# Substitutions in a minibinder against a DegV family protein

The target is a DegV family protein from Bacilli, possibly a single domain of it. Its binding site combines helices, strands and loops, with hydrophobic patches bordered by positively charged side chains.

Target sequence: MKKKIAFVTDSTAYLPQELRAHPDVYVVPIVVISEDKEYEDGIDLSSDQLYEMIRNNKEVPKTSQPSVGKFQKLYEDLKQDYDQAIAIHVSSKLSGTYASSMSGKDQADFNVEVIDSLSISYAITALINKGLELVNLSEDVNVKVIADQLRDEITKSKNFILVGHLEQLYKGGRMSGVQFLLGNVLQIKPILSINAEGELGMLERIRSEKKAISKIIELLKQTNQENGLKKIEIMHGNVEEKASQLEQVIKKSVPNVDIVIGEISSSLAVHAGEGTLAVFCQTIE

Starting 64-residue minibinder: MYPFTDAQWADINEAIERFMEVFRRDHPGKDPENFEFDDYSPAVQNRILDIALVMLQHMFRSDQ

Modelled complex:
Amino acid sequence: MKKKIAFVTDSTAYLPQELRAHPDVYVVPIVVISEDKEYEDGIDLSSDQLYEMIRNNKEVPKTSQPSVGKFQKLYEDLKQDYDQAIAIHVSSKLSGTYASSMSGKDQADFNVEVIDSLSISYAITALINKGLELVNLSEDVNVKVIADQLRDEITKSKNFILVGHLEQLYKGGRMSGVQFLLGNVLQIKPILSINAEGELGMLERIRSEKKAISKIIELLKQTNQENGLKKIEIMHGNVEEKASQLEQVIKKSVPNVDIVIGEISSSLAVHAGEGTLAVFCQTIE
Amino acid sequence: MYPFTDAQWADINEAIERFMEVFRRDHPGKDPENFEFDDYSPAVQNRILDIALVMLQHMFRSDQ
Repeated sequence: MKKKIAFVTDSTAYLPQELRAHPDVYVVPIVVISEDKEYEDGIDLSSDQLYEMIRNNKEVPKTSQPSVGKFQKLYEDLKQDYDQAIAIHVSSKLSGTYASSMSGKDQADFNVEVIDSLSISYAITALINKGLELVNLSEDVNVKVIADQLRDEITKSKNFILVGHLEQLYKGGRMSGVQFLLGNVLQIKPILSINAEGELGMLERIRSEKKAISKIIELLKQTNQENGLKKIEIMHGNVEEKASQLEQVIKKSVPNVDIVIGEISSSLAVHAGEGTLAVFCQTIE
Repeated sequence: MYPFTDAQWADINEAIERFMEVFRRDHPGKDPENFEFDDYSPAVQNRILDIALVMLQHMFRSDQ
């Protein structure tokens, strides 16, 4: 029998049914904190429950990385059934999850290659799928070799994000001297992106959603021309009809590229807000 | 307002100070509260967007 390899990720990843049901894929939930209660993203908190919390004008929820102890326990359990593991996590610039996972595997004394995806959501999904493919094709599996190949794949994922509602920035009403400035920012629809260093940045300074969508389509066309596109993934915050409309426009402008629609996780929705459209793409080069 | 920590507010306030420096340079003697966004110089508009970006960057960090 070949070596058994476990795949570990956190709940910021988009997990379609096939991955959620996969016997060798394990998800550690991001912690969501609201009104002194802790929830595990995707376990005892649904996206619908989260959007209700935000809408009802309660204190804005926070998120926290899973504890080192949670990762340690998982890795100790996996050590009994698996020879090795590959863990793929949300950008270390956005979350302490990578560091918690590293510490947890060290404390469990288990052979885990921990990968900083430098991204979120479908970018992590693409790495998991690639890792599963590489393990399936090899009889002599070395997780360090596979992890190095996955690290090379990180640069083949791009993202263009329109956050939904910036109202979370203003809840609580205590920012002296700049509240008037932030009121003007709500009317602007910049295109954000998680860059090659894994940091959230401003890609384009655009004033309307319609112009921002047109620019995203232009960026997809440019990427397809320069690098080739394997896949486009429209991740959204509870606006599936809007995501479907965007899919139709993209199909006309970038034909013959597979498009997937999915929801952002509850832990991401806390920050990005309902109405978010986050367009990911995977490149050939 | 989102419950930023004191350390996060220090970063946000630094971005605010840079906005004020550029505002005073480009709009001497004016009150920033009397402006619509389109009335600010392009450099000031960029500083306002930088404030929003710093806040979003801190919001996206799950270790807070």

Computation, rather than experiment, supplies every structure and binding outcome here. Each mutant is made from the best design so far and compared with it, and all substitutions are in the binder.

## 1. F60W

Binder Phe60, in helix 2, rests against target Leu200, His271 and Ala272. What does F60W do?

It is predicted to impair binding severely and is dropped. The mutant cannot be placed reliably on the target, so poor accommodation of the larger ring in this design is only a guess.

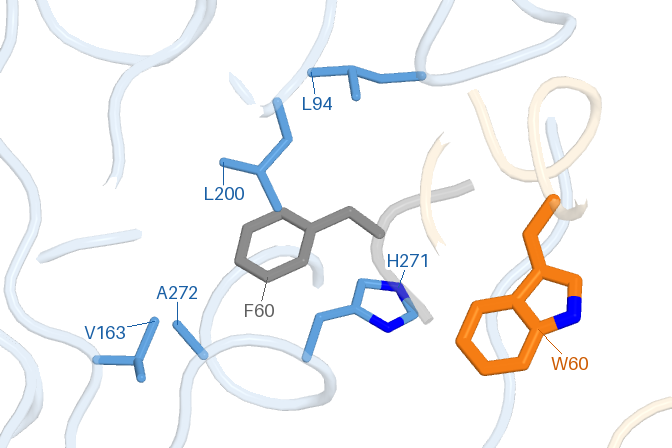
F60W laid onto the earlier pose, with the old side chain gray, the new one orange, and target Leu94, Val163, Leu200, His271 and Ala272 blue. Dashes in these pictures mark polar contacts in a single prediction; only those that persist from model to model count as bonds in the text.

## 2. D50M

Binder Asp50, in helix 2, forms a salt bridge with target Arg205. How does the uncharged D50M fare?

Predicted affinity falls, so Asp50 stays. No dependable structure emerges, but methionine plausibly suits this charged neighbor less well than aspartate does.

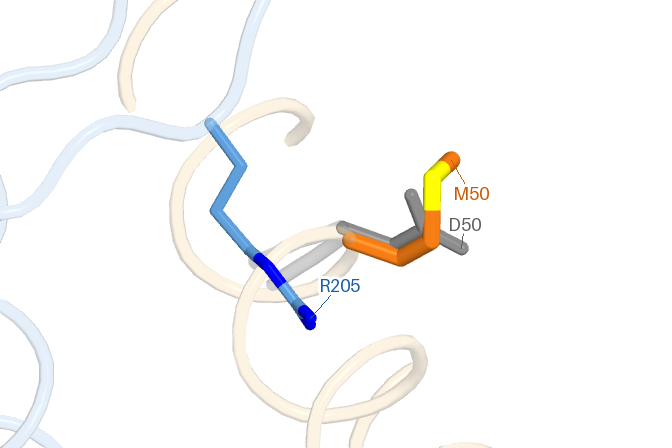
D50M beside target Arg205.

## 3. N13L, L49M and F60Q

Binder Asn13, in helix 1, has no steady partner. In helix 2, Leu49 touches target Ile188, Met202 and Arg205, while Phe60 meets target Leu200, His271 and Ala272. What follows from N13L, L49M and F60Q together?

The calculation disfavors the combination, which is discarded. Its binding geometry is uncertain. Putting polar glutamine on a largely hydrophobic patch may be costly, but no substitution is isolated.

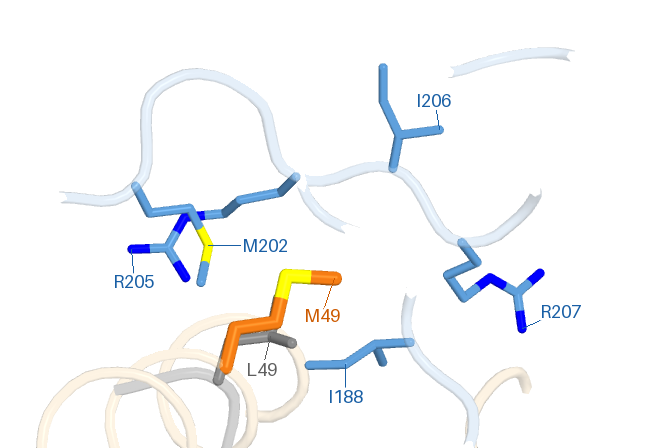
L49M near target Ile188, Met202 and Arg205.

## 4. M1E, I48Q and L53M

The binder's terminal Met1 makes a backbone hydrogen bond with target Lys171 and touches Gly172 and Met175. In helix 2, Ile48 meets target Leu181, and Leu53 meets target Gly201 and Met202. What do M1E, I48Q and L53M do?

Predicted affinity is about unchanged, and none is kept. Glu1 hydrogen-bonds to the target backbone at Val60 and Gly173, Gln48 does so at Leu181, and Met53 adds target Leu192. Binder Asp6 gains a salt bridge with target Arg174 while Asp50 loses its own, so gains and losses may cancel.

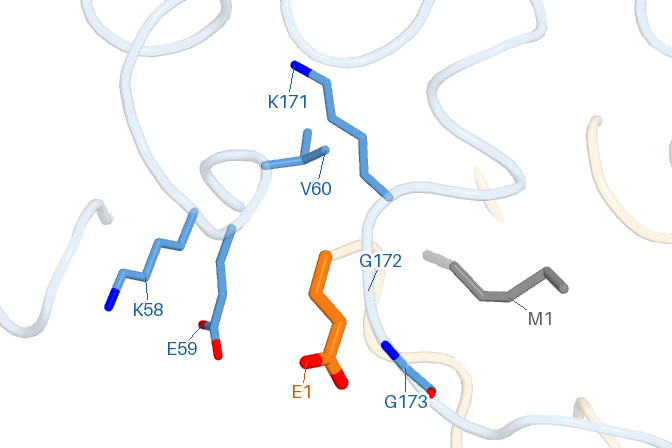
M1E near target Val60, Lys171, Gly172 and Gly173, with the old binder laid onto the new pose.

## 5. E36L

Glu36, in a binder loop, only grazes target Asn184. Does E36L matter?

The calculation is essentially indifferent, and Glu36 stays. Leucine is just as peripheral. The binder's Asp50 salt bridge disappears again, suggesting that its loss alone does not explain the D50M result.

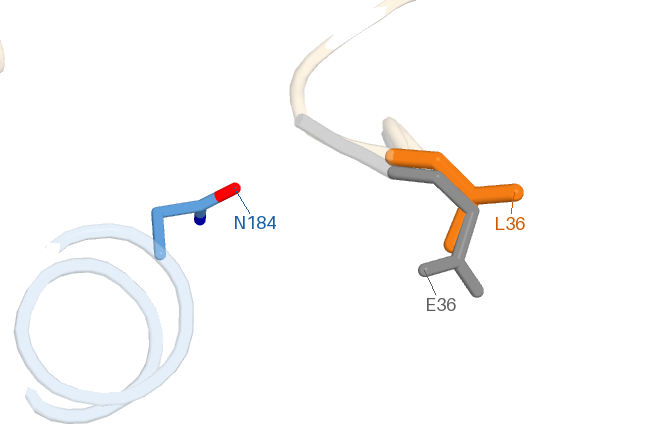
E36L beside target Asn184.

## 6. I48V

Binder Ile48, in helix 2, lies against target Leu181. What happens when I48V shortens it?

Predicted binding holds level, and Ile48 is retained. Valine only brushes target Leu181, Asn184 and Val185, so close packing here seems to contribute little.

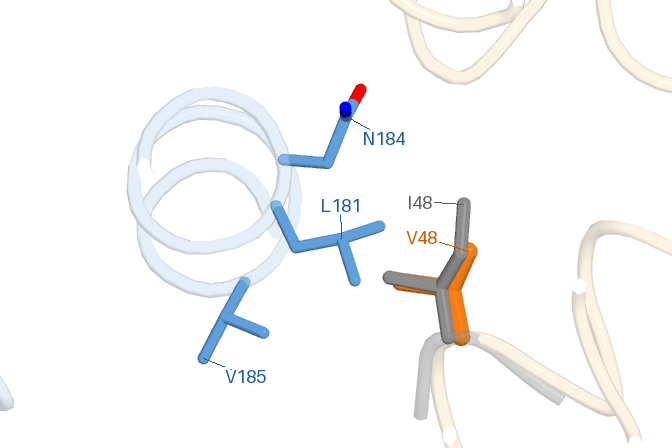
I48V near target Leu181, Asn184 and Val185.

## 7. I51Y

Binder Ile51, in helix 2, scarcely reaches target Leu181. What does the larger ring of I51Y do?

The modelled complex is about as stable as before, and the substitution is left behind. Tyrosine covers target Leu181, Leu182 and Val185, but binder Asn46 and Asp50 lose contacts with target Arg205, perhaps offsetting the gain.

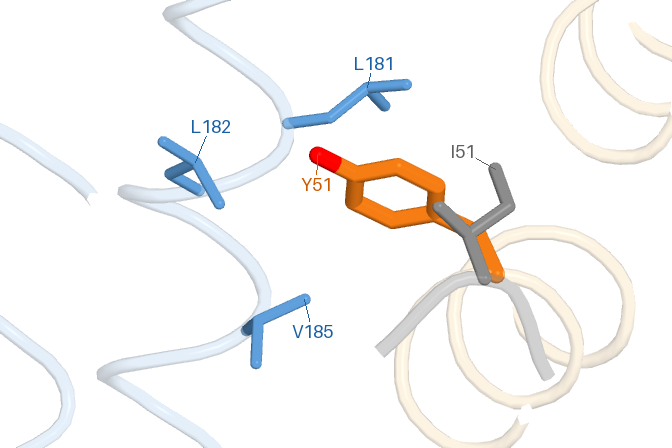
I51Y near target Leu181, Leu182 and Val185.

## 8. S62H

Ser62, in the binder's tail, touches target Thr63 and hydrogen-bonds with Leu94 and Ser95. How does S62H compare?

It is neither favored nor disfavored by the calculation, so the starting design stands. Histidine makes backbone hydrogen bonds with target Ser64, Gln65 and Leu94 and touches Ser95, Ser267 and His271. Contacts with target Val60 and Arg205 are lost elsewhere, which may balance these additions.

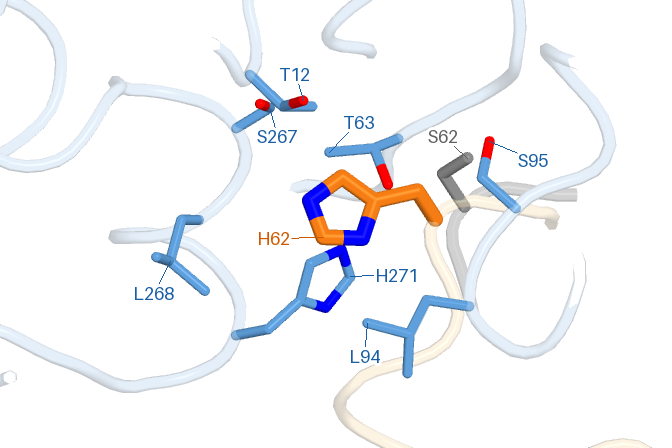
S62H near target Thr63, Leu94, Ser95, Ser267 and His271.

## 9. A52K

Binder Ala52, in helix 2, touches target Val185. What happens when A52K puts a long, charged side chain there?

Predicted affinity rises sharply, and this mutant becomes the best design so far. Lysine lies along target Val185 and Ile188 and hydrogen-bonds to their backbones. Its two-part chemistry probably explains the fit: the hydrocarbon stem covers hydrophobic side chains, while the amino tip donates to carbonyl oxygens. Binder Leu56 and Phe60 also gain contact with target Val163.

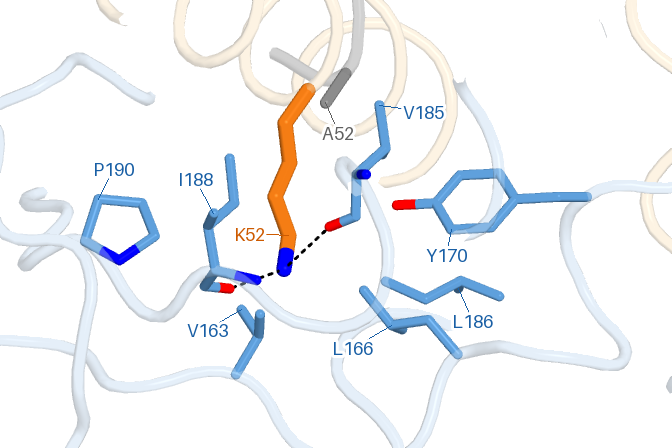
A52K near target Val185, Leu186, Ile188 and Pro190.

## 10. I16M, K52R and L56H

Binder Ile16, in helix 1, touches target Met175, Val178 and Leu181. In helix 2, Lys52 engages target Val185 and Ile188, and Leu56 meets target Val163 and Leu166. What do I16M, K52R and L56H do together?

They are predicted to destabilize the complex greatly and are rejected. Arg52 preserves the hydrogen bonds, Met16 loses target Leu181, and His56 trades target Leu166 for Leu192. A polar histidine among hydrophobic residues is a reasonable suspect, though the blame cannot be assigned.

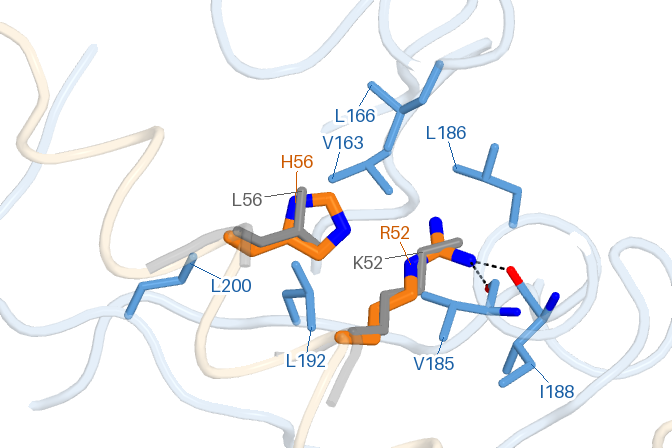
K52R and L56H near target Val163, Leu166, Val185, Ile188 and Leu192.

## 11. L56F

Binder Leu56 sits against target Val163 and Leu166. How does L56F, which keeps this helix 2 position hydrophobic, fare?

Predicted affinity falls steeply, and Leu56 stays. Phenylalanine adds target Leu169 and Ala272, yet binder Phe60 loses target Val163. The rigid ring may crowd its neighbor, so touching more residues need not mean fitting better.

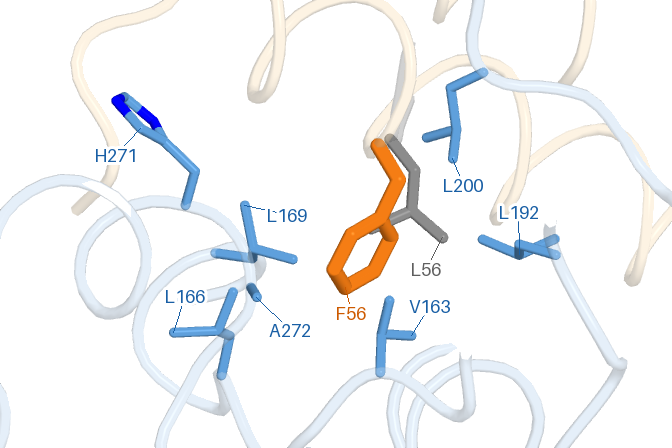
L56F near target Val163, Leu166, Leu169 and Ala272.

## 12. N13Y, P32V and Q57L

Binder Asn13, in helix 1, grazes target Arg174, and loop residue Pro32 meets target Phe180. Gln57, in helix 2, touches target Leu200 and hydrogen-bonds to its backbone. What comes of N13Y, P32V and Q57L?

The set is strongly disfavored by the calculation and is dropped. No trustworthy pose is available to explain why. Leucine cannot make glutamine's side-chain hydrogen bond, but the other substitutions could also contribute.

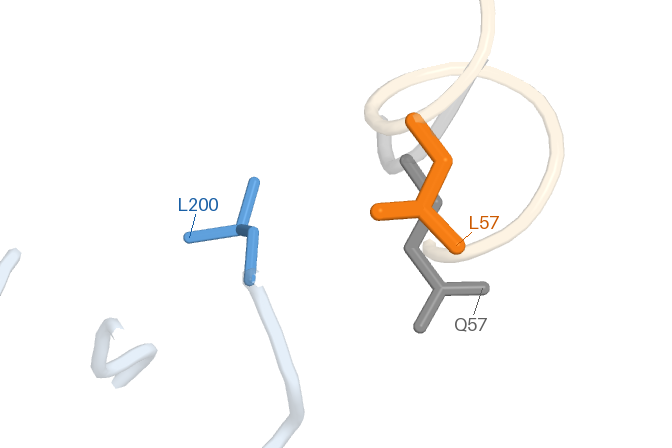
Q57L beside target Leu200.

## 13. R47A, L49Y and F60W

In binder helix 2, Arg47 sits near the like charge of target Arg205. Leu49 touches target Ile188, Pro190, Met202 and Arg205, and Phe60 touches target Val163, Leu200, His271 and Ala272. What do R47A, L49Y and F60W do together?

They are predicted to improve binding greatly, and all join Lys52 in the best design so far. Ala47 makes no steady contact but removes a likely repulsion. Tyr49 keeps leucine's partners and hydrogen-bonds to the backbone of target Ile206 and Arg207. Trp60 gives up target Val163, reaches Leu94, Ile120 and Ile161, and hydrogen-bonds to the His271 backbone.

Both rings pair hydrophobic surface with a polar group, which may suit this site, but no single substitution can take the credit. F60W alone is strongly disfavored in the starting design, so its effect apparently depends on the surrounding sequence.

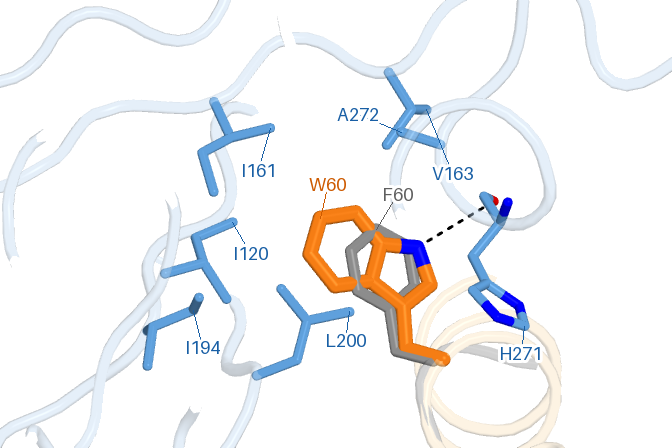
F60W near target Ile120, Ile161, Leu200, His271 and Ala272.

## 14. Y40F

Tyr40, in a binder loop, skims target Phe180 and Asn184. What does removing its hydroxyl with Y40F do?

Predicted affinity hardly moves, and Tyr40 stays. Phenylalanine brushes only target Asn184, suggesting that the hydroxyl does little at this edge.

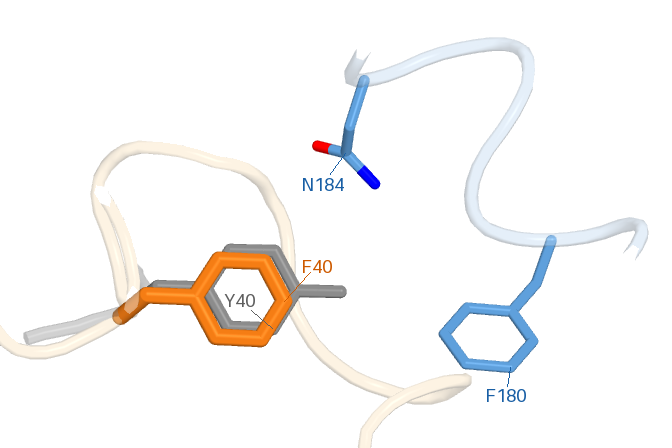
Y40F near target Phe180 and Asn184.

## 15. Y49D

Binder Tyr49, in helix 2, contacts target Ile188, Pro190, Met202, Arg205, Ile206 and Arg207. What happens when Y49D places a negative charge there?

It is predicted to impair binding severely, so Tyr49 is kept. Aspartate forms salt bridges with target Arg205 and Arg207, but loses the backbone hydrogen bonds and the packing against Ile188, Pro190 and Ile206. Charge pairing apparently cannot replace what the ring provides.

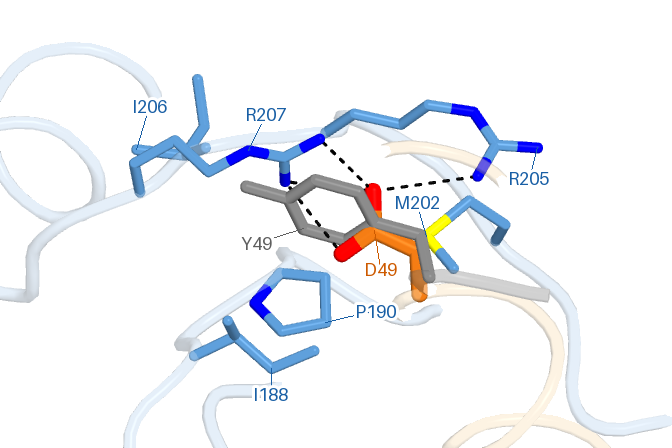
Y49D near target Ile188, Pro190, Met202, Arg205, Ile206 and Arg207.

## 16. M55E, M59F and D63L

In binder helix 2, Met55 touches target Leu169 and Met175, while Met59 touches target Gln168 and Leu169 and bonds through its backbone to His271. Tail residue Asp63 meets target Ser64 and hydrogen-bonds to Ser95. How do M55E, M59F and D63L fare?

They are predicted to destabilize the complex and are set aside. Glu55 hydrogen-bonds to target Tyr170, Phe59 reaches target Val60 and Val270, and Leu63 lies against target Leu94, Ser95 and His271. Losing Met55's packing or Asp63's hydrogen bond may outweigh these contacts, though the effects cannot be separated.

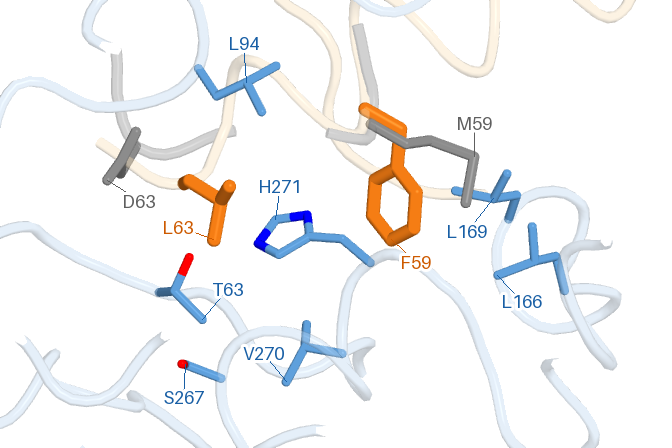
D63L and M59F near target Leu94, Leu169, Val270 and His271.

## 17. P32V

Pro32, in a binder loop, leans on target Phe180. What does P32V do alone?

Predicted binding is much the same, and Pro32 stays. Valine keeps that contact, so either small hydrophobic residue seems adequate. This points toward N13Y or Q57L as the trouble in mutant 12, although the surrounding sequence differs.

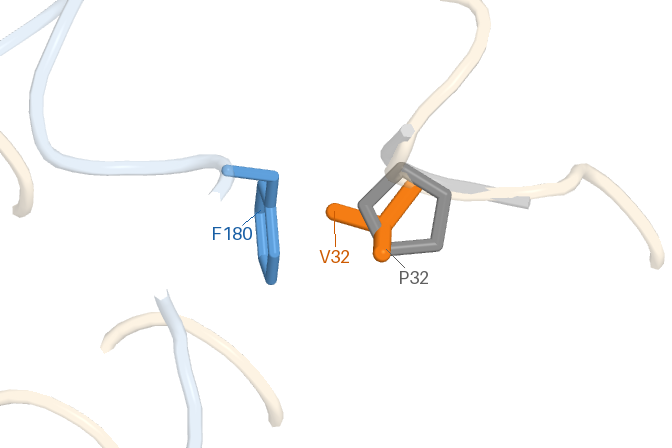
P32V beside target Phe180.

## What this target wants from a binder

The best design overall is mutant 13, which carries R47A, L49Y, A52K and F60W and has far higher predicted affinity than the start.

Final sequence: MYPFTDAQWADINEAIERFMEVFRRDHPGKDPENFEFDDYSPAVQNAIYDIKLVMLQHMWRSDQ

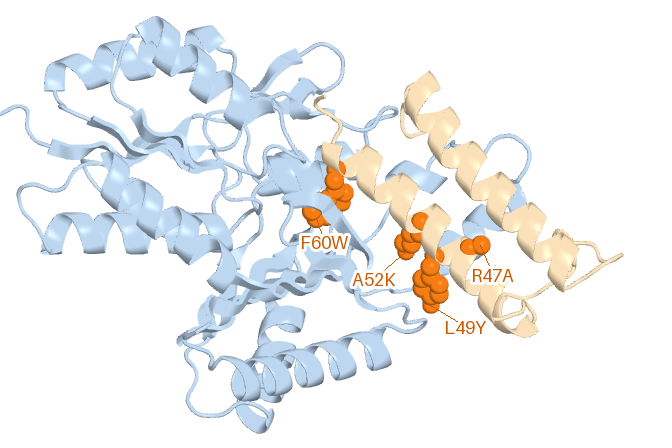
The final complex, with the target pale blue, the binder pale orange, and the side chains of R47A, L49Y, A52K and F60W as orange spheres.

The predictions favor an interface carried by binder helix 2, with side chains that cover hydrophobic surface while hydrogen-bonding to the target backbone. Lysine at 52 has the clearest support, and tyrosine at 49 is strongly preferred to aspartate. Tryptophan at 60 is favored only as part of a design that also has Ala47, Tyr49 and Lys52. The calculations further favor keeping leucine at 56 and aspartate at 50 and, less certainly, methionine at 55, glutamine at 57 and no positive charge at 47.

They argue against bulkier rings at 56 and against trading hydrophobic packing for salt bridges at 49. The substitutions tried alone at 32, 36, 40, 48, 51 and 62 make little predicted difference, even when they add contacts.